Student: What surface of the target does this binder cover?

Tutor: A largely hydrophobic patch of strands, with neighbouring loops and a helix, on an MBL fold metallo-hydrolase from Bacillales. All structures and outcomes here are computed, so any talk of binding is prediction rather than measurement.

Student: The target sequence is: MVMFLKKKSYLGEKNGVSYLNGEVKFQSVSLNVYSYLVDGVLIDTGSQSLHRYFESFIDQADFDQVMITHSHEDHSGCAAYIEKT

The starting minibinder, 79 residues long, is: QILYIEFGDIERVPFDGVEEAPLEIIIRLLRERARRGIDRRDALRISIARRRRRIIATVLYRDRRGRPETVRILVFEEN

Folding the sequences together gives this model.
Amino acid sequence: MVMFLKKKSYLGEKNGVSYLNGEVKFQSVSLNVYSYLVDGVLIDTGSQSLHRYFESFIDQADFDQVMITHSHEDHSGCAAYIEKT
Amino acid sequence: QILYIEFGDIERVPFDGVEEAPLEIIIRLLRERARRGIDRRDALRISIARRRRRIIATVLYRDRRGRPETVRILVFEEN
């Protein structure tokens, strides 16, 4: 039996913070990865596995600085993409 | 410019299914940095650490004459 991996993203805004919630779901287990835009700063860049969603969010975002809260792939997955563009 | 923020012993707390404690700390840092007139593009290094009941950001930046300067910003103080 082949089990399906579900990928979704949710765009939101709360208290002046715009964000993308990237979700990867496998059976009953879900992982959520976030990128935030506030005051011209992008905080975390999402994951490589969801790169198309996060690249789209990053392309629309107006920022001049990026801050990464952890070196793990779930927070820095699109850093190389940002450096190229 | 990409800055990696070094976090010390700080517990991560969710915010609507999101890790919010680092985010709230960063937002407070951004607001305090702006209030002090520190140009965001002059930042060279940012580290955030807990000192007893205080969360303190140490910002290394380059002043207008190109000299490195350090500023400590109280981001949050616990009860």

How do they fit together?

Tutor: The binder's first strand pairs with the target's backbone at Val66 and Ile68, while its first helix lies across the adjoining strands. Each design is compared with the parent, meaning the best design so far.

Student: What does binder Glu19 to Thr do?

Tutor: The prediction comes out about level, so the parent stays. Neither side chain makes steady contact from this binder loop, which may explain the indifference, though binder Gln1 loses its hydrogen bond to target Gln65.

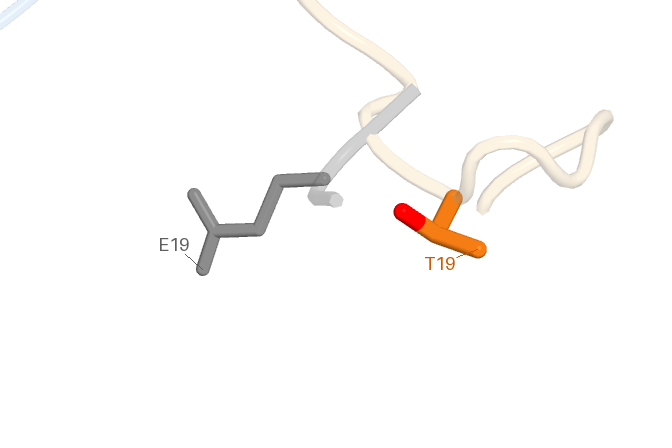
Binder Glu19 to Thr, with the old side chain gray and the new orange; target residues are blue in close-ups, but none is near enough here. In every panel, a dashed line is a polar contact in that particular model; some don't hold up in repeat predictions, and the text doesn't count them.

Student: And Gln1 to Asn, Ile2 to Met and Ile10 to Val together?

Tutor: That design is far less likely to bind, by the model, and has no reliable placement. In the parent, Gln1 hydrogen-bonds to target Gln65 and Val66, Ile2 rests against target Val66, Ile68 and Glu83, and Ile10 has no steady partner. Disturbing the strand's start is a plausible cause, but the substitutions aren't separated.

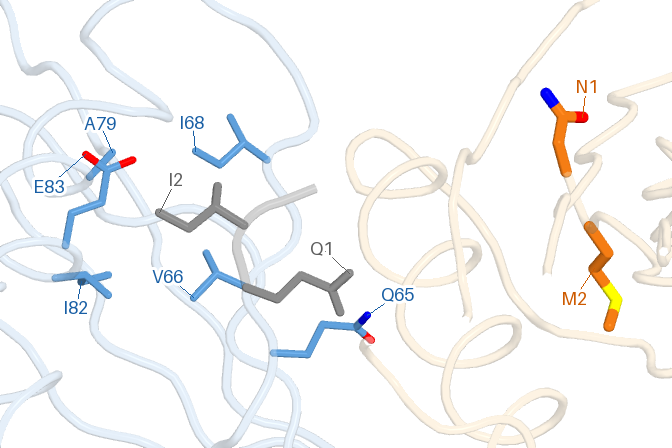
Binder Ile2 to Met and Gln1 to Asn, overlaid on the parent's pose near target Gln65, Val66 and Ile68.

Student: What about Arg40 to Met?

Tutor: It comes out behind in the prediction, with an uncertain pose. From a binder loop, Arg40 forms a salt bridge with target Asp64 and hydrogen-bonds to the backbone of target Asp39 and Gly40. Methionine's neutral side chain can do neither, which probably accounts for the loss.

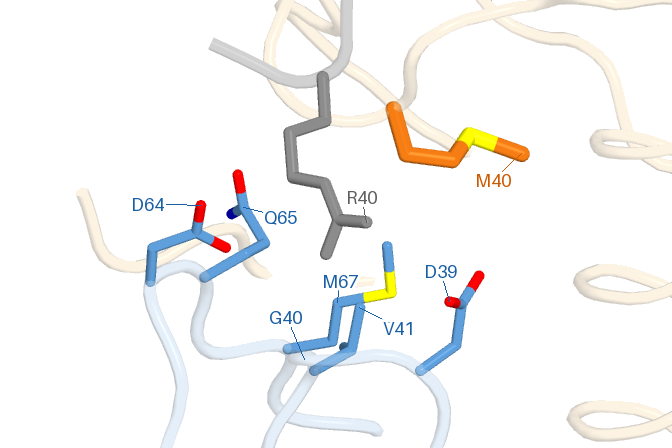
Binder Arg40 to Met beside target Asp39, Gly40 and Asp64.

Student: Suppose we combine Ile2 to Pro, Phe7 to Tyr and Arg31 to Gln?

Tutor: By the model, this design is less likely to bind, and its position is unresolved. Proline suits strands poorly, tyrosine adds a hydroxyl to the ring that meets target Thr69, and glutamine lacks the charge for Arg31's salt bridge to target Asp39. Any of these could contribute.

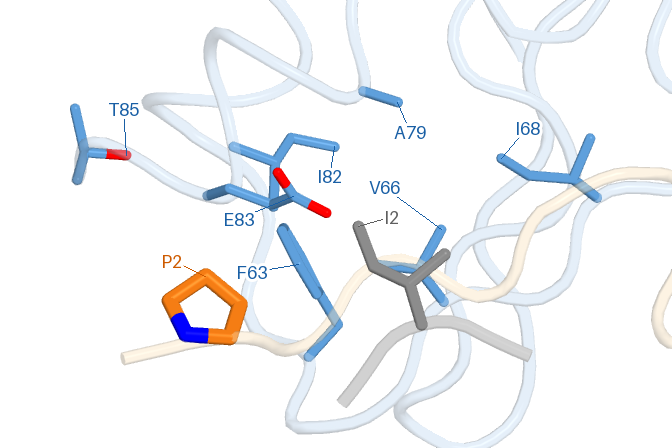
Binder Ile2 to Pro, overlaid on the parent's pose near target Val66, Ile68 and Glu83.

Student: How do Arg12 to Tyr, Ile26 to Arg and Leu30 to Gln fare?

Tutor: They fall far behind in the prediction, leaving no dependable pose. Binder Arg12 only grazes target Thr69 and His70, but on the binder's helix Ile26 covers target Ile43, and Leu30 covers target Val41 and Met67. I suspect the cost comes from putting charged and polar groups against that greasy surface.

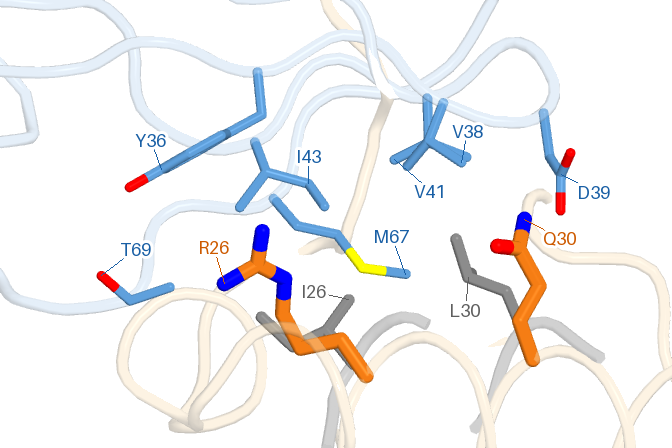
Binder Leu30 to Gln and Ile26 to Arg, overlaid on the parent's pose near target Val41, Ile43 and Met67.

Student: And Gln1 to Thr, Ile2 to Phe and Ile27 to Leu?

Tutor: The model rates that design less likely to bind and cannot place it confidently. Threonine shortens the side chain that reaches target Gln65, phenylalanine brings a bulky ring toward target Val66 and Ile68, and leucine reshapes the helix contact with target Val38. Poor fit is possible at any of these sites.

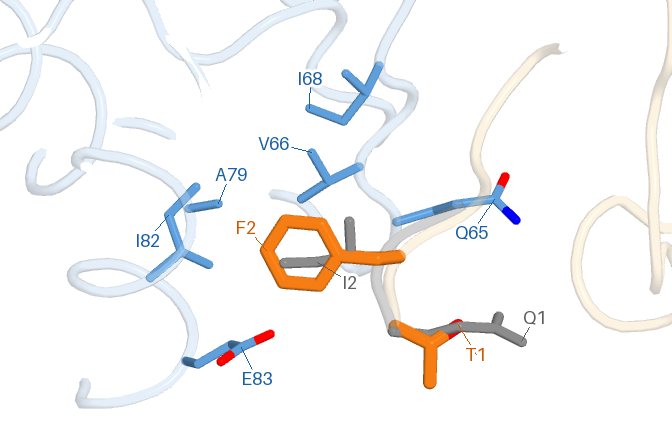
Binder Ile2 to Phe and Gln1 to Thr near target Gln65, Val66 and Ile68.

Student: What happens with Ile2 to Ser alone?

Tutor: It lands far behind in the prediction, without a trustworthy pose. Small, polar serine presumably cannot replace isoleucine's packing against target Val66, Ile68 and Glu83. One substitution here is enough to unsettle the modelled interface.

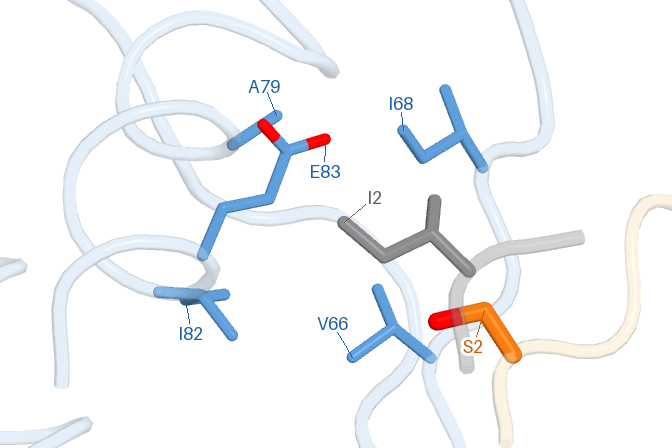
Binder Ile2 to Ser among target Val66, Ile68, Ala79 and Glu83.

Student: What about Val18 to Pro with Leu23 to Val?

Tutor: This design is far more likely to bind, by the model, and becomes the parent. Binder Pro18 gives up valine's contact with target Tyr34, while Val23 keeps target Tyr36 and adds Ile43. Binder Pro22 now meets target Thr69, Arg31 hydrogen-bonds to target Asn15's backbone, and Arg40 leans on target Gly40, although Leu3 leaves target Gln65. A stiffer loop and a smaller helix side chain may seat the helix better, but neither earns separate credit.

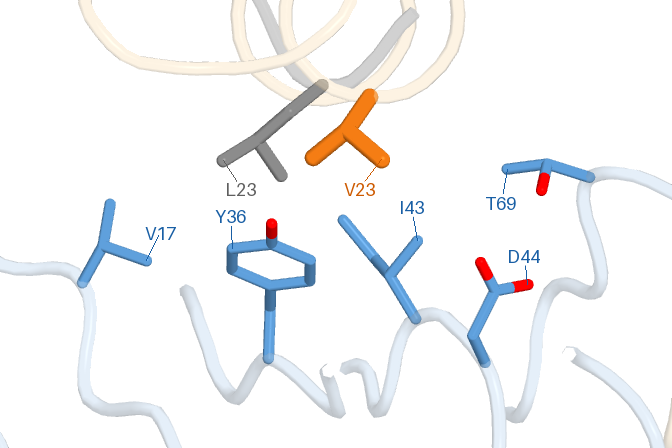
Binder Leu23 to Val near target Tyr36 and Ile43.

Student: From there, what do Gln1 to Leu, Tyr4 to Ser and Phe7 to Gln do?

Tutor: They put the design far behind in the prediction, and its placement is doubtful. Leucine cannot make the side-chain hydrogen bond to target Gln65, and the binder loses the rings that lie on target Ile68 and Thr69. Removing so much packing is a likely cause.

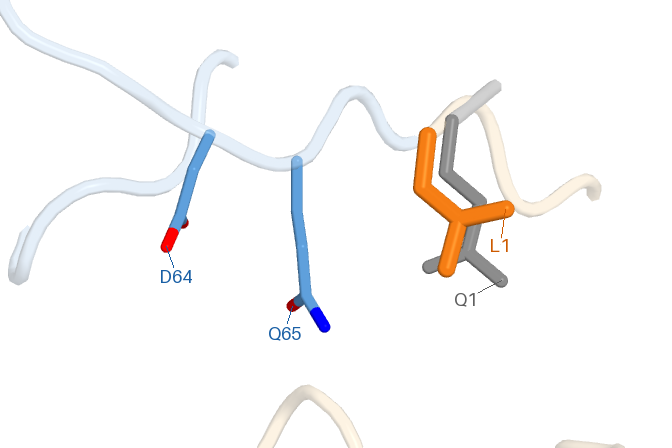
Binder Gln1 to Leu beside target Asp64 and Gln65.

Student: And Gln1 to Asn, Glu19 to Phe and Ala34 to Arg?

Tutor: That combination comes out ahead in the prediction, and all three carry forward. Binder Asn1 keeps the backbone bond to target Val66 but loses the bond to Gln65. Binder Glu19 touches only target Tyr36 in the parent, whereas Phe19 spreads over target Val17, Tyr19 and Tyr36. Arg34 adds a salt bridge to target Asp39 where alanine has no steady contact, and Pro18 meets target Lys14. Both the ring and the charge plausibly help.

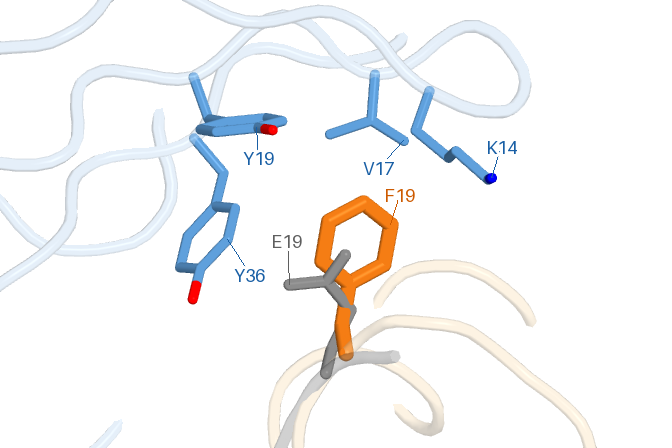
Binder Glu19 to Phe with target Lys14, Val17, Tyr19 and Tyr36.

Student: How does Ile5 to Phe compare?

Tutor: By the model, it is much less likely to bind. Both residues touch target Met67 and bond to target Ile68's backbone, and only binder Tyr4's contact with target Ser71 disappears. The ring may fit awkwardly, but the contacts don't explain so large a drop.

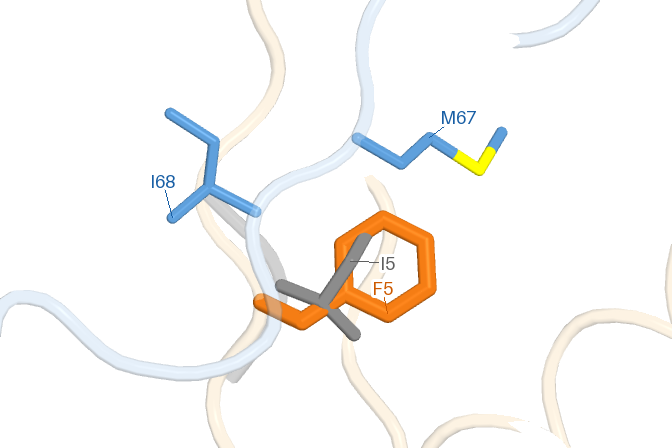
Binder Ile5 to Phe beside target Met67 and Ile68.

Student: And Leu3 to Ile?

Tutor: The prediction is essentially unchanged, and the parent keeps Leu3. This strand position holds target Val66 and Ile68 through backbone hydrogen bonds, which isoleucine makes too, so the exact side-chain shape seems less important.

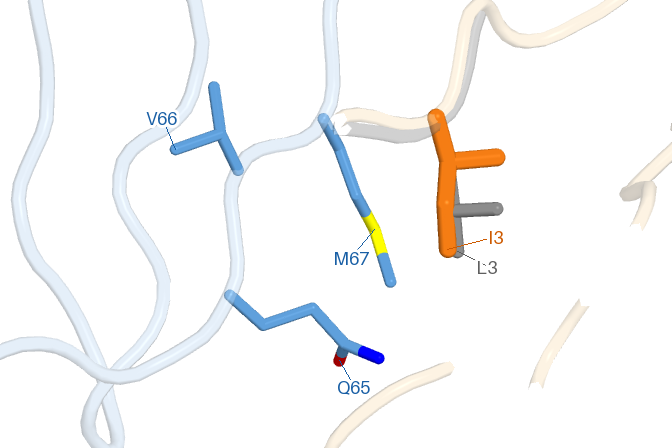
Binder Leu3 to Ile near target Gln65, Val66 and Met67.

Student: What about Phe19 to Leu?

Tutor: That design comes out far behind in the prediction. Leucine keeps target Tyr36 but loses target Val17 and Tyr19. Binder Pro18 also loses target Lys14, and Ile27 loses target Val17. Hydrophobicity alone seems insufficient, with the broad ring needed to span this patch.

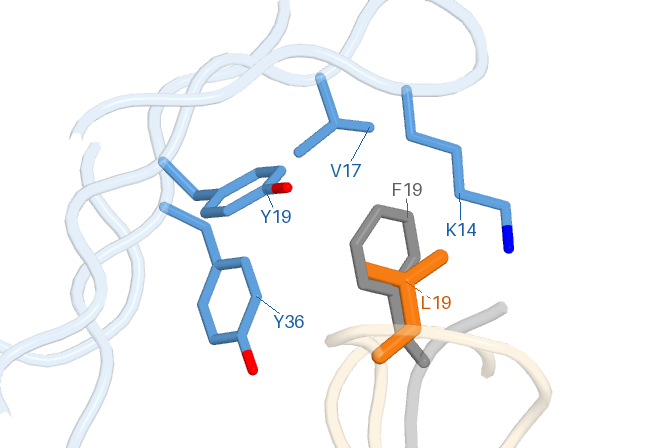
Binder Phe19 to Leu with target Val17, Tyr19 and Tyr36.

Student: What does Ile2 to Met do by itself?

Tutor: It makes the design far less likely to bind, by the model, with no convincing pose. The parent's Ile2 nestles among target Val66, Ile68, Ala79 and Glu83. Methionine is hydrophobic and similar in size, but unbranched and flexible, so shape appears to matter here.

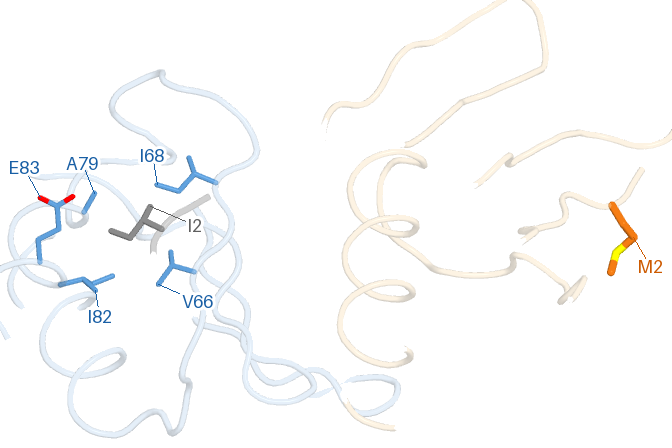
Binder Ile2 to Met, overlaid on the parent's pose near target Val66, Ile68, Ala79 and Glu83.

Student: And Asn1 to Pro with Tyr4 to Asp?

Tutor: The pair trails the parent in the prediction. Binder Pro1 retains the backbone bond to target Val66, but Asp4 only brushes target Ile68, where tyrosine covers both Ile68 and Ser71. The missing ring is the likelier cause, though it isn't isolated.

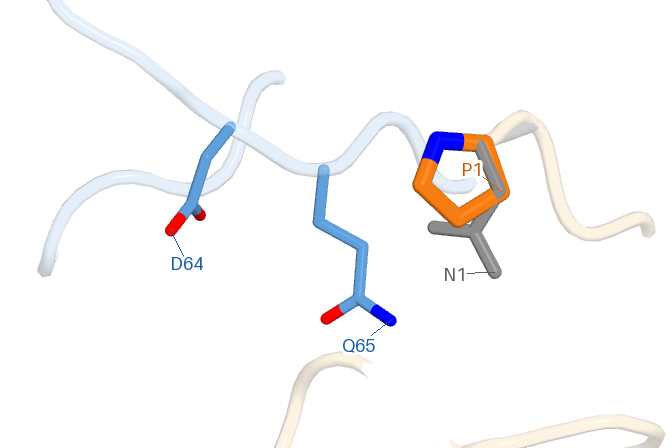
Binder Asn1 to Pro beside target Asp64 and Gln65.

Student: How does Pro22 to Arg fare?

Tutor: It is more likely to bind, by the model, and joins the parent. From the binder's helix, arginine preserves the packing against target Thr69 and adds a hydrogen bond to its backbone, which proline cannot donate. Binder Ile2 also gains target Ile82, Tyr4 gains target Ser76, and Arg40 forms a salt bridge with target Asp39. The benefit may therefore extend beyond one bond.

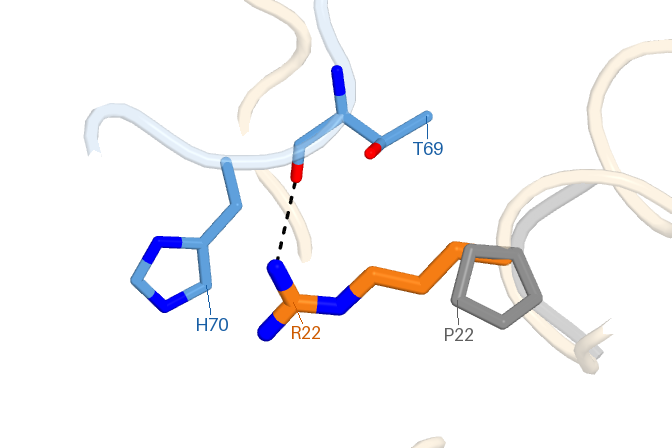
Binder Pro22 to Arg near target Thr69 and His70.

Student: What about Ile2 to Ala, Glu20 to Arg and Leu30 to Phe?

Tutor: In the prediction, that design drops far behind. Binder Ala2 keeps only target Val66, losing Ile68, Ala79, Ile82 and Glu83. Binder position 20 trades a glancing touch on target His75 for one on Tyr36, while Phe30 retains target Val41 and Met67 and adds Asp39. Elsewhere, binder Arg33 gains a salt bridge to target Asp39, but Tyr4 loses target Ser71 and Ser76, and Arg31 loses target Asn15. The vacated space around Ala2 is my main suspect.

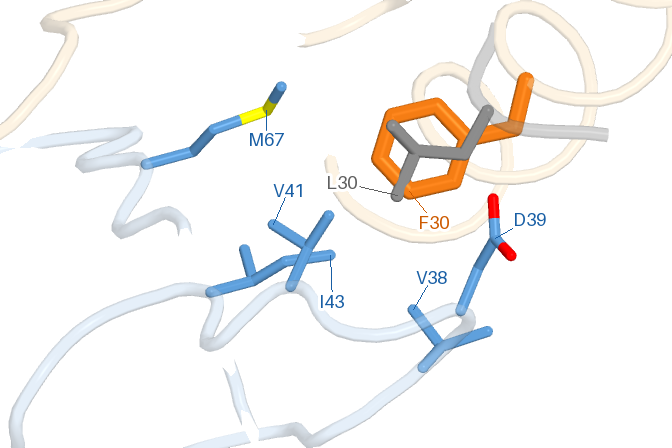
Binder Leu30 to Phe with target Asp39, Val41 and Met67.

Student: And Ile2 to Val, Arg22 to Val and Arg41 to Gln?

Tutor: The model finds this design far less likely to bind and gives no firm placement. Val2 is one carbon shorter than isoleucine, and Val22 cannot supply arginine's bond to target Thr69. Binder Arg41 hardly reaches target Gln65, so the valines look more responsible, though that remains an inference.

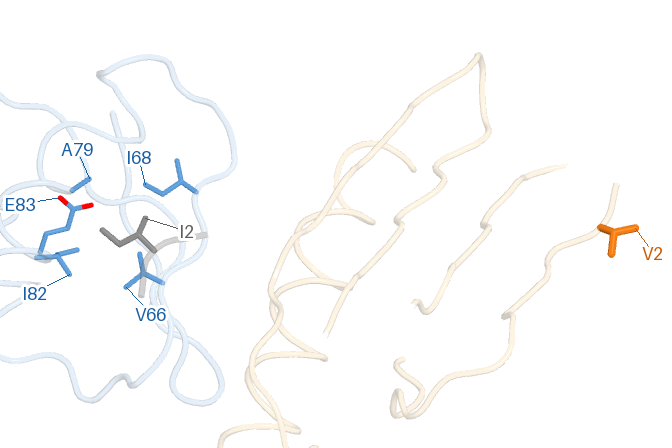
Binder Ile2 to Val, overlaid on the parent's pose near target Val66, Ile68 and Ile82.

Student: Which design is best overall?

Tutor: The one carrying Gln1 to Asn, Val18 to Pro, Glu19 to Phe, Pro22 to Arg, Leu23 to Val and Ala34 to Arg. It comes out far ahead of the start in the prediction, with a confidently modelled interface.

Its sequence is: NILYIEFGDIERVPFDGPFEARVEIIIRLLRERRRRGIDRRDALRISIARRRRRIIATVLYRDRRGRPETVRILVFEEN

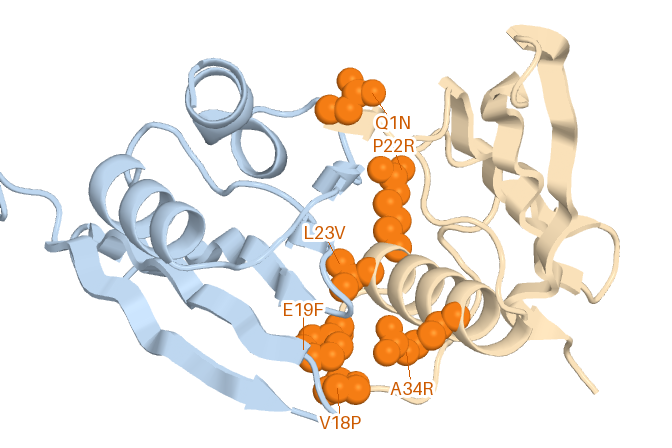
The final complex, with the target pale blue, the binder pale orange and side chains that differ from the start as orange spheres.

Student: So what does this target want from a binder?

Tutor: The predictions favor backbone pairing with target Val66 and Ile68, flanked by well-fitted side chains. That means binder Ile2 in the hollow bounded by target Val66, Ile68, Ala79, Ile82 and Glu83, Tyr4 over target Ile68, and Ile5 against target Met67. Binder position 3 accepts leucine or isoleucine.

They also favor an aromatic ring at binder position 19, across target Val17, Tyr19 and Tyr36, and hydrophobic helix residues at 23, 26, 27 and 30. Around that core, binder Arg22 bonds to target Thr69's backbone, while Arg34 and Arg40 answer the negative charges of target Asp39 and, for Arg40, Asp64.

They argue against replacing binder Ile2, putting phenylalanine at 5 or leucine at 19, and removing Arg40's charge. Less certainly, since the evidence comes from combined substitutions, they discourage losing the rings at binder positions 4 and 7 or placing polar side chains at 26 and 30.